The binder covered a patch on a divalent cation tolerance protein from Veillonellaceae, where a helix bearing both oily and charged side chains met neighbouring strands and loops. The binder was a nanobody, numbered here sequentially along its chain. All structures and binding effects came from computation, and none was measured.

Target: MKQYKVQVYLPPEALYDIRDAVVKAGGGVIGNYSGCMSWWEVQSCWRSEEGAVPYNGEVGELTEGTEFLLEFRCDEAHIRAAVNRIKEVHPYERPVINVFLLDDLSF

Starting nanobody: QVQLQESGGGLVQAGGSLRLSCAASGNGIYYRPMGWYRQAPGKEREFVAGITYKGNTNYADSVKGRFTISRDNAKNTVYLQMNSLKPEDTAVYYCAVLRLSNYRDESLILYWGQGTQVTVSS

Folding the sequences together gives this model.
Amino acid sequence: MKQYKVQVYLPPEALYDIRDAVVKAGGGVIGNYSGCMSWWEVQSCWRSEEGAVPYNGEVGELTEGTEFLLEFRCDEAHIRAAVNRIKEVHPYERPVINVFLLDDLSF
Amino acid sequence: QVQLQESGGGLVQAGGSLRLSCAASGNGIYYRPMGWYRQAPGKEREFVAGITYKGNTNYADSVKGRFTISRDNAKNTVYLQMNSLKPEDTAVYYCAVLRLSNYRDESLILYWGQGTQVTVSS
Repeated sequence: MKQYKVQVYLPPEALYDIRDAVVKAGGGVIGNYSGCMSWWEVQSCWRSEEGAVPYNGEVGELTEGTEFLLEFRCDEAHIRAAVNRIKEVHPYERPVINVFLLDDLSF
Repeated sequence: QVQLQESGGGLVQAGGSLRLSCAASGNGIYYRPMGWYRQAPGKEREFVAGITYKGNTNYADSVKGRFTISRDNAKNTVYLQMNSLKPEDTAVYYCAVLRLSNYRDESLILYWGQGTQVTVSS
């Protein structure tokens, strides 16, 4: 079964909602362990162009600040549900969610 | 269970100062925004000040320049320094923990404290 690594950028206050959404969708399961994920602080920047509805920052300005990068593993059976649930609870208009296919784990 | 414990309220003369504290305990709140709200007799509860985990602040217009919100993340404690107090500041002050930093949307408030009375005499 294919395995994915998921990385999602989020403001710190959204961590608990996104973590709960991932767990309920079946993400972050490794063997008999559930709720498996890590996060760390990152420095981020972006510019909100005309037409954007930013959670943080102002239209027409460069925004710089601290975010969390949350990372977890997810199998093929749960990846679509996990990504969809993250989008539903994420406060950003356009959250950055990167999905990476992992190599075969039969080492 | 999440519990919020306010302290620091009392009686003060106009022009005076008070410092409110709110210690939060429980799971799932460490990164949440926190705020202060107040309710005067016969009035609706209103937003006073809020602060995010990162230290970003927001104030009601009526308190800007007089009140300062701050936060000690290690203690899960939020403070409200109230200077140049006026009789109009008399109210019960409530600490709150929010889901997101839209402070004027009370549907986002997850937990309320029991409140602490602030009375400003002439």

At the start, the nanobody's CDR1 loop lay along the target helix, around Pro12 to Asp17. CDR2 met the target's Pro12 and Thr66, while CDR3 reached its Asp17 and the loop residues Tyr55 and Pro91. Every mutation was made in the nanobody, on the best design so far, and judged against that design.

## Trial 1: Tyr31→Thr

Tyr31→Thr, in CDR1, reduced predicted binding. The tyrosine had rested against the target's Pro12, Leu15, Tyr16 and Phe68 and hydrogen-bonded to Trp39. Threonine still touched Pro12 and Phe68 and bonded to the Pro12 backbone, but lost the rest, and CDR3's contacts loosened. It was probably too small to cover this largely hydrophobic patch.

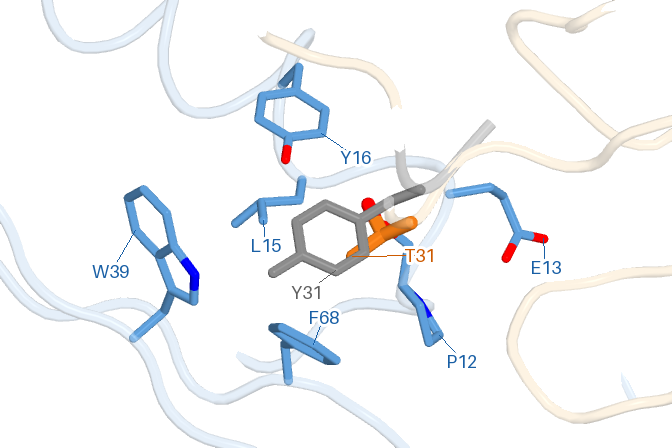
Tyr31→Thr beside target Pro12, Leu15, Tyr16, Trp39 and Phe68, with the old side chain gray, the new one orange and target residues blue. In every panel, a dashed line is a polar contact in that particular model; the description keeps to bonds found in a majority of the models.

## Trial 2: Gly28→Ser

With Gly28→Ser in CDR1, predicted binding was essentially unchanged. Glycine had only grazed the target's Tyr16, whereas serine leaned on it and hydrogen-bonded to Arg19. The added contacts brought no clear benefit, and glycine stayed.

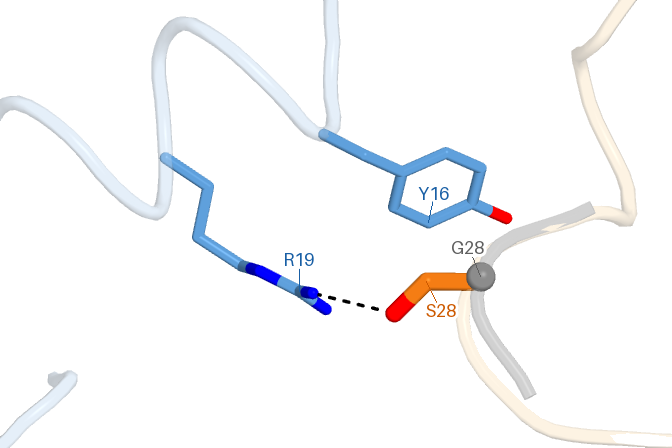
Gly28→Ser with target Tyr16 and Arg19.

## Trial 3: Pro33→Gly

Pro33→Gly made the nanobody less likely to bind, by the model. This CDR1 proline had sat against the target's Glu13, which glycine hardly reached. Proline also restricts the backbone, so glycine may have left the loop too flexible.

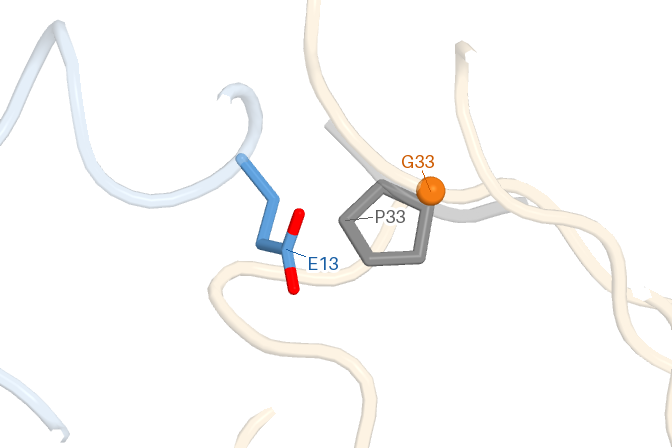
Pro33→Gly with target Glu13.

## Trial 4: Tyr53→Ser

The Tyr53→Ser variant, in CDR2, was expected to be a much weaker binder. The tyrosine ring had lain against the target's Pro12, a favourable pairing of aromatic and proline rings. With serine, no reliable complex emerged, plausibly because that cover was gone.

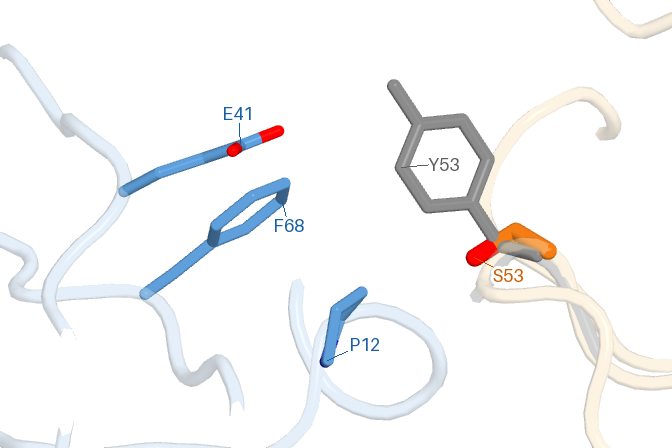
Tyr53→Ser, laid onto the earlier pose, with target Pro12, Glu41 and Phe68.

## Trial 5: Tyr31→Gln

Tyr31→Gln sharply reduced predicted binding. The model could not place this variant with confidence, so there were no new contacts to read. A flexible amide was presumably a poor substitute for a ring among the target's Pro12, Leu15, Tyr16 and Phe68.

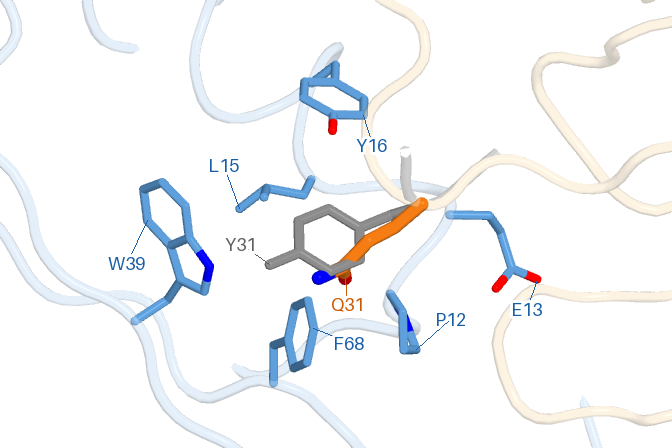
Tyr31→Gln, laid onto the earlier pose, with target Pro12, Leu15, Tyr16, Trp39 and Phe68.

## Trial 6: Tyr31→Thr + Tyr53→Leu

Tyr31→Thr + Tyr53→Leu gave a nanobody expected to bind more weakly. It docked differently, with Thr31 hydrogen-bonding to the target's Gln43 and Leu53 finding no lasting partner. Removing both rings from the target's Pro12 may have released the original pose, although Thr31 had already been unfavourable alone.

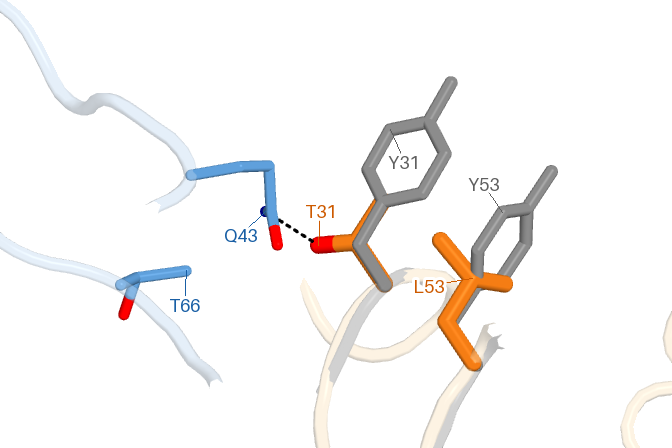
Tyr31→Thr + Tyr53→Leu, with the old binder laid onto the new pose, near target Gln43 and Thr66.

## Trial 7: Tyr31→Lys + Leu100→Pro

After Tyr31→Lys + Leu100→Pro, binding was far less likely, by the model, and no dependable pose was found. Lysine brought a charge to CDR1's hydrophobic contact, while proline constrained CDR3 where leucine had met the target's Tyr55 and Pro91. Either could have been responsible.

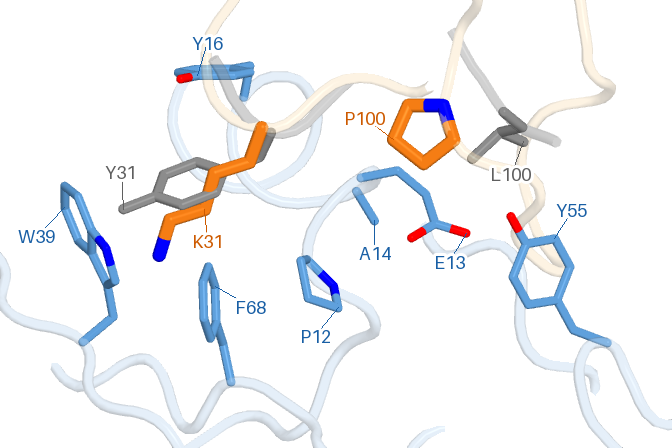
Tyr31→Lys + Leu100→Pro, laid onto the earlier pose, with target Pro12, Tyr16, Tyr55 and Phe68.

## Trial 8: Tyr31→Asp

Predicted binding fell steeply with Tyr31→Asp. Again the binding mode was uncertain. A short carboxylate is costly to take out of water, and it probably offered little to the target's Leu15 and Phe68 in return.

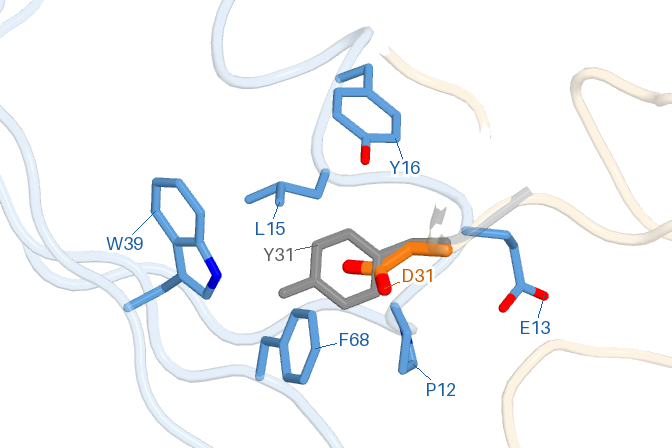
Tyr31→Asp, laid onto the earlier pose, with target Pro12, Leu15, Tyr16, Trp39 and Phe68.

## Trial 9: Lys54→Phe

Lys54→Phe, in CDR2, improved predicted binding. Lysine had touched the target's Pro12 and Thr66. Phenylalanine kept those contacts and spread onto Glu41, Glu67 and Phe68, while the nanobody's Ser101 gained a hydrogen bond to the target's Glu13. Broader packing may have helped, as may removing the charge. Phe54 was carried forward.

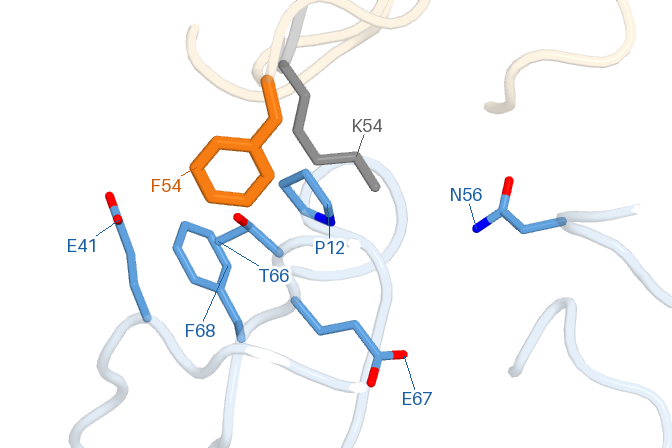
Lys54→Phe with target Pro12, Glu41, Thr66, Glu67 and Phe68.

## Trial 10: Gly28→Asp

With Gly28→Asp, the nanobody was expected to be a stronger binder. Aspartate settled against the target's Tyr16 and formed a salt bridge with Arg19, despite the like charge of nearby Asp20. Serine had reached Tyr16 and Arg19 without benefit, which suggested that charge pairing made the difference. Asp28 joined Phe54 in the best design so far.

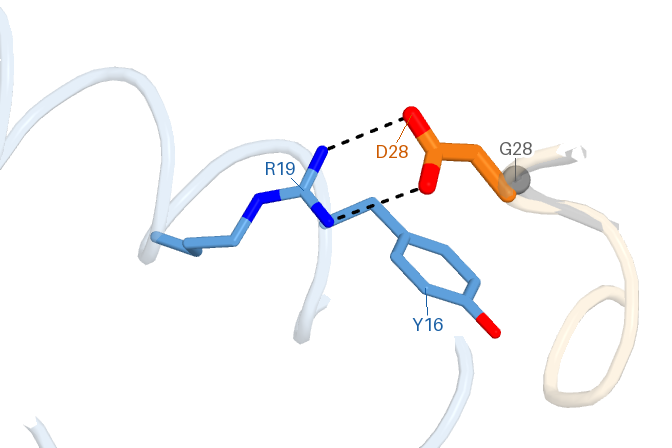
Gly28→Asp with target Tyr16 and Arg19.

## Trial 11: Tyr31→Arg

Tyr31→Arg lowered the likelihood of binding, by the model. In this background, tyrosine contacted the target's Pro12, Leu15, Tyr16 and Phe68, with a backbone hydrogen bond to Tyr16. Arginine kept all of these, so the contacts did not explain the loss. Its charge and flexibility may have suited the patch less well than a rigid ring.

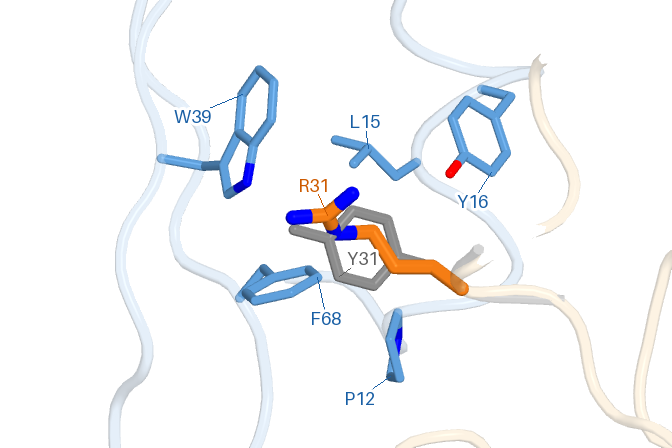
Tyr31→Arg with target Pro12, Leu15, Tyr16, Trp39 and Phe68.

## Trial 12: Tyr31→Asn

Tyr31→Asn greatly reduced predicted binding. Of tyrosine's partners on the target, asparagine retained only Pro12, and its backbone now bonded to that of Glu13. The nanobody's Asp28 also lost the target's Tyr16 and Arg19, suggesting that the disturbance had spread along CDR1.

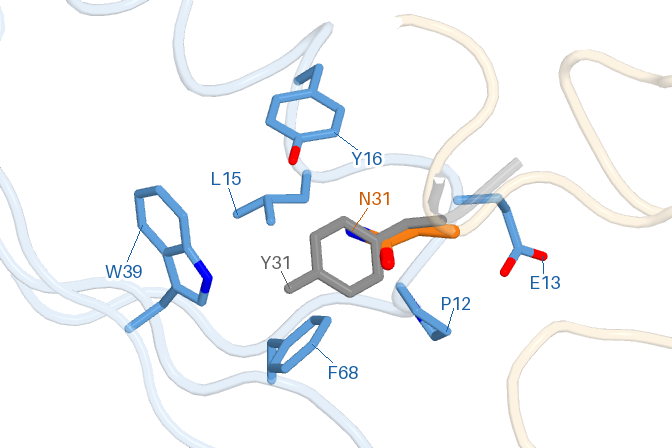
Tyr31→Asn with target Pro12, Glu13, Leu15, Tyr16 and Phe68.

## Trial 13: Tyr31→Pro

A much weaker binder was expected from Tyr31→Pro. Proline touched the same hydrophobic target residues as tyrosine, but the backbone hydrogen bond to Tyr16 vanished, as did the salt bridge from the nanobody's Asp28 to Arg19. Proline lacks a backbone NH and may have reshaped the loop.

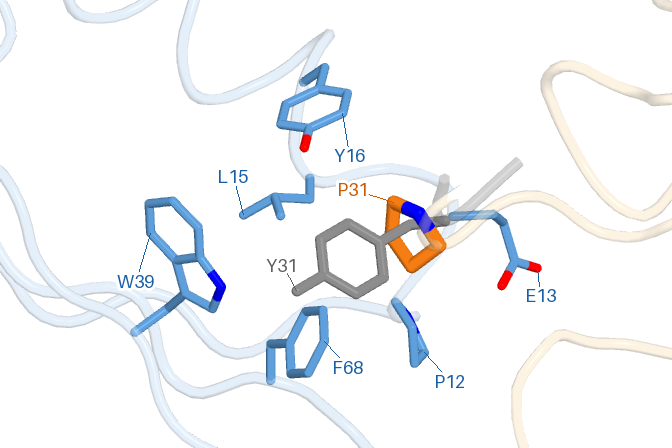
Tyr31→Pro with target Pro12, Leu15, Tyr16 and Phe68.

## Trial 14: Phe54→Gln + Arg104→Tyr

Together, Phe54→Gln + Arg104→Tyr improved predicted binding. Glutamine touched only the target's Pro12 and Thr66, as lysine once had, while the nanobody's Tyr53 gained contact with the target's Phe68. Position 104, in CDR3, had no stable partner before or after. The contacts left the gain largely unexplained, and neither mutation could be credited alone. Both were carried forward with Asp28.

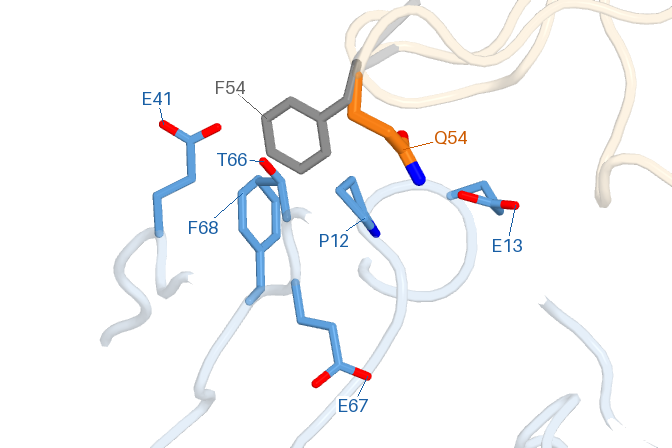
Phe54→Gln with target Pro12, Glu41, Thr66, Glu67 and Phe68.

## Trial 15: Leu100→Ser

Leu100→Ser, in CDR3, left the nanobody less likely to bind, by the model. Leucine had nestled against the target's Tyr55 and Pro91, whereas serine merely brushed Glu13 and Tyr55. The nanobody's adjacent Ser101 lost its hydrogen bonds to both, so leucine's bulk probably helped position this part of the loop.

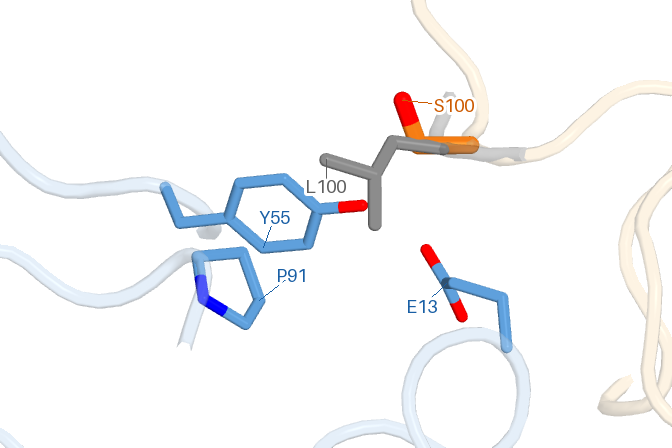
Leu100→Ser with target Glu13, Tyr55 and Pro91.

## Trial 16: Tyr31→Asn + Tyr53→Arg

Predicted binding was reduced by Tyr31→Asn + Tyr53→Arg. Asn31 lost the target's Leu15 but added a hydrogen bond to Tyr16. Arg53 left the target's Pro12, stayed on Phe68 and formed a salt bridge with Glu41. The new polar contacts apparently did not make up for the lost rings.

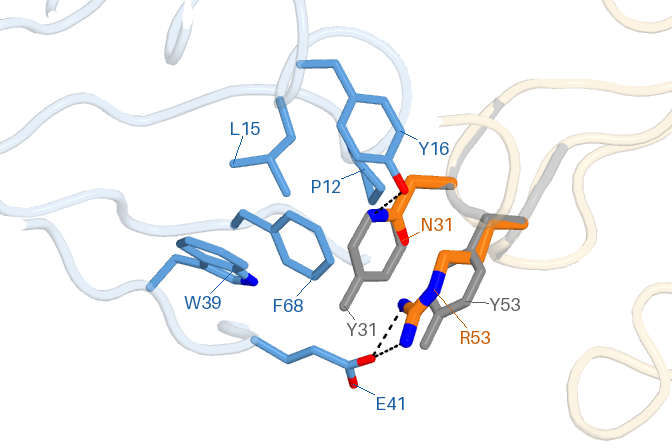
Tyr31→Asn + Tyr53→Arg with target Pro12, Leu15, Tyr16, Glu41 and Phe68.

## Trial 17: Ile29→Phe + Arg32→Phe

The CDR1 pair Ile29→Phe + Arg32→Phe was expected to bind far more weakly. Position 29 only skimmed the target's Tyr16 either way. Phe32 lay against the target's Glu13 and Tyr16 but could not reproduce arginine's salt bridge to Asp17 or its hydrogen bond to the Glu13 backbone. The nanobody's Asp28 also lost its salt bridge. Removing arginine seemed the likelier cause, though it was not tested alone.

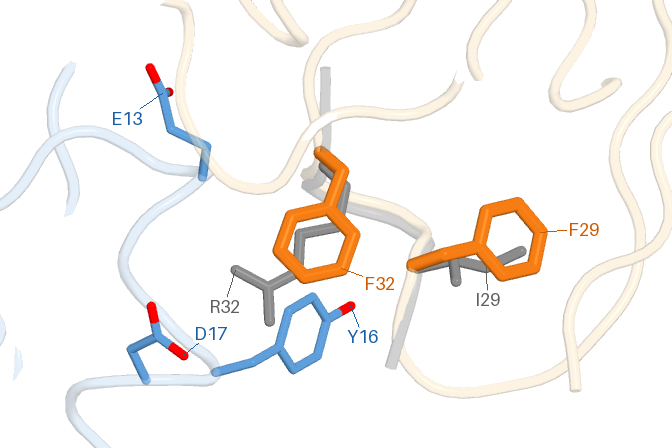
Ile29→Phe + Arg32→Phe with target Glu13, Tyr16 and Asp17.

## Trial 18: Tyr31→Asn

Tyr31→Asn, now in the background containing Gln54 and Tyr104, strongly reduced predicted binding. As in trial 16, asparagine gave up the target's Leu15 and gained a hydrogen bond to Tyr16, a modest change for so large a loss. The drop had been milder with Arg53 present, hinting that its salt bridge to the target's Glu41 had partly compensated.

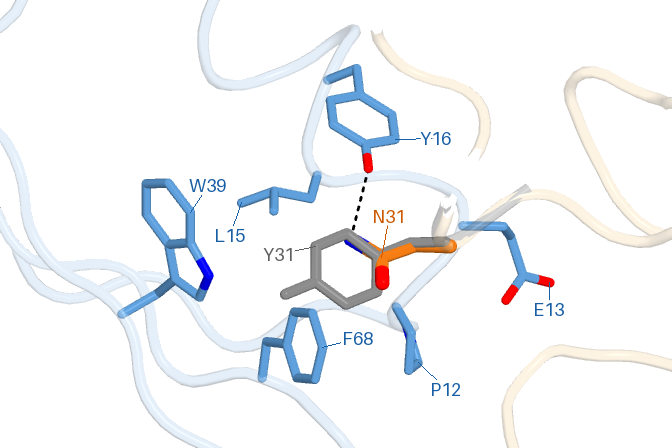
Tyr31→Asn with target Pro12, Leu15, Tyr16, Trp39 and Phe68.

## What the target wants

The best design overall came from trial 14 and differed from the start by Gly28→Asp + Lys54→Gln + Arg104→Tyr. Its predicted binding was greatly improved, and its interface was modelled with confidence.

Final nanobody: QVQLQESGGGLVQAGGSLRLSCAASGNDIYYRPMGWYRQAPGKEREFVAGITYQGNTNYADSVKGRFTISRDNAKNTVYLQMNSLKPEDTAVYYCAVLRLSNYYDESLILYWGQGTQVTVSS

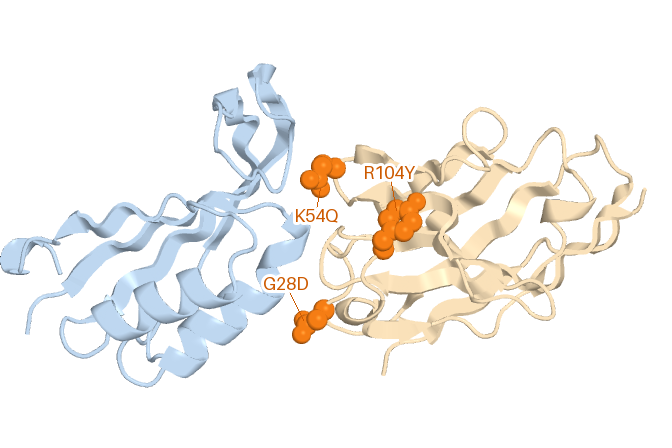
The final complex, with the target pale blue, the binder pale orange and side chains that differ from the start as orange spheres.

Above all, the predictions favoured tyrosine at nanobody position 31, covering the target's Pro12, Leu15, Tyr16 and Phe68. Every replacement tried fared worse, even those with similar contacts. They also favoured Tyr53 on the target's Pro12 and Phe68, Pro33 against Glu13, and a bulky hydrophobic residue such as Leu100 against Tyr55 and Pro91, beside the hydrogen-bonding Ser101.

Along the helix, the favoured design offered complementary charges: Asp28 for the target's Arg19, and Arg32 with the untested Arg99 for its Asp17. Position 54 was more permissive, with phenylalanine beating lysine and glutamine doing better still when accompanied by Tyr104.

The predictions argued against small, charged or backbone-constraining residues at position 31, against shrinking positions 33, 53 or 100, and, less certainly, against exchanging Arg32 for an uncharged ring.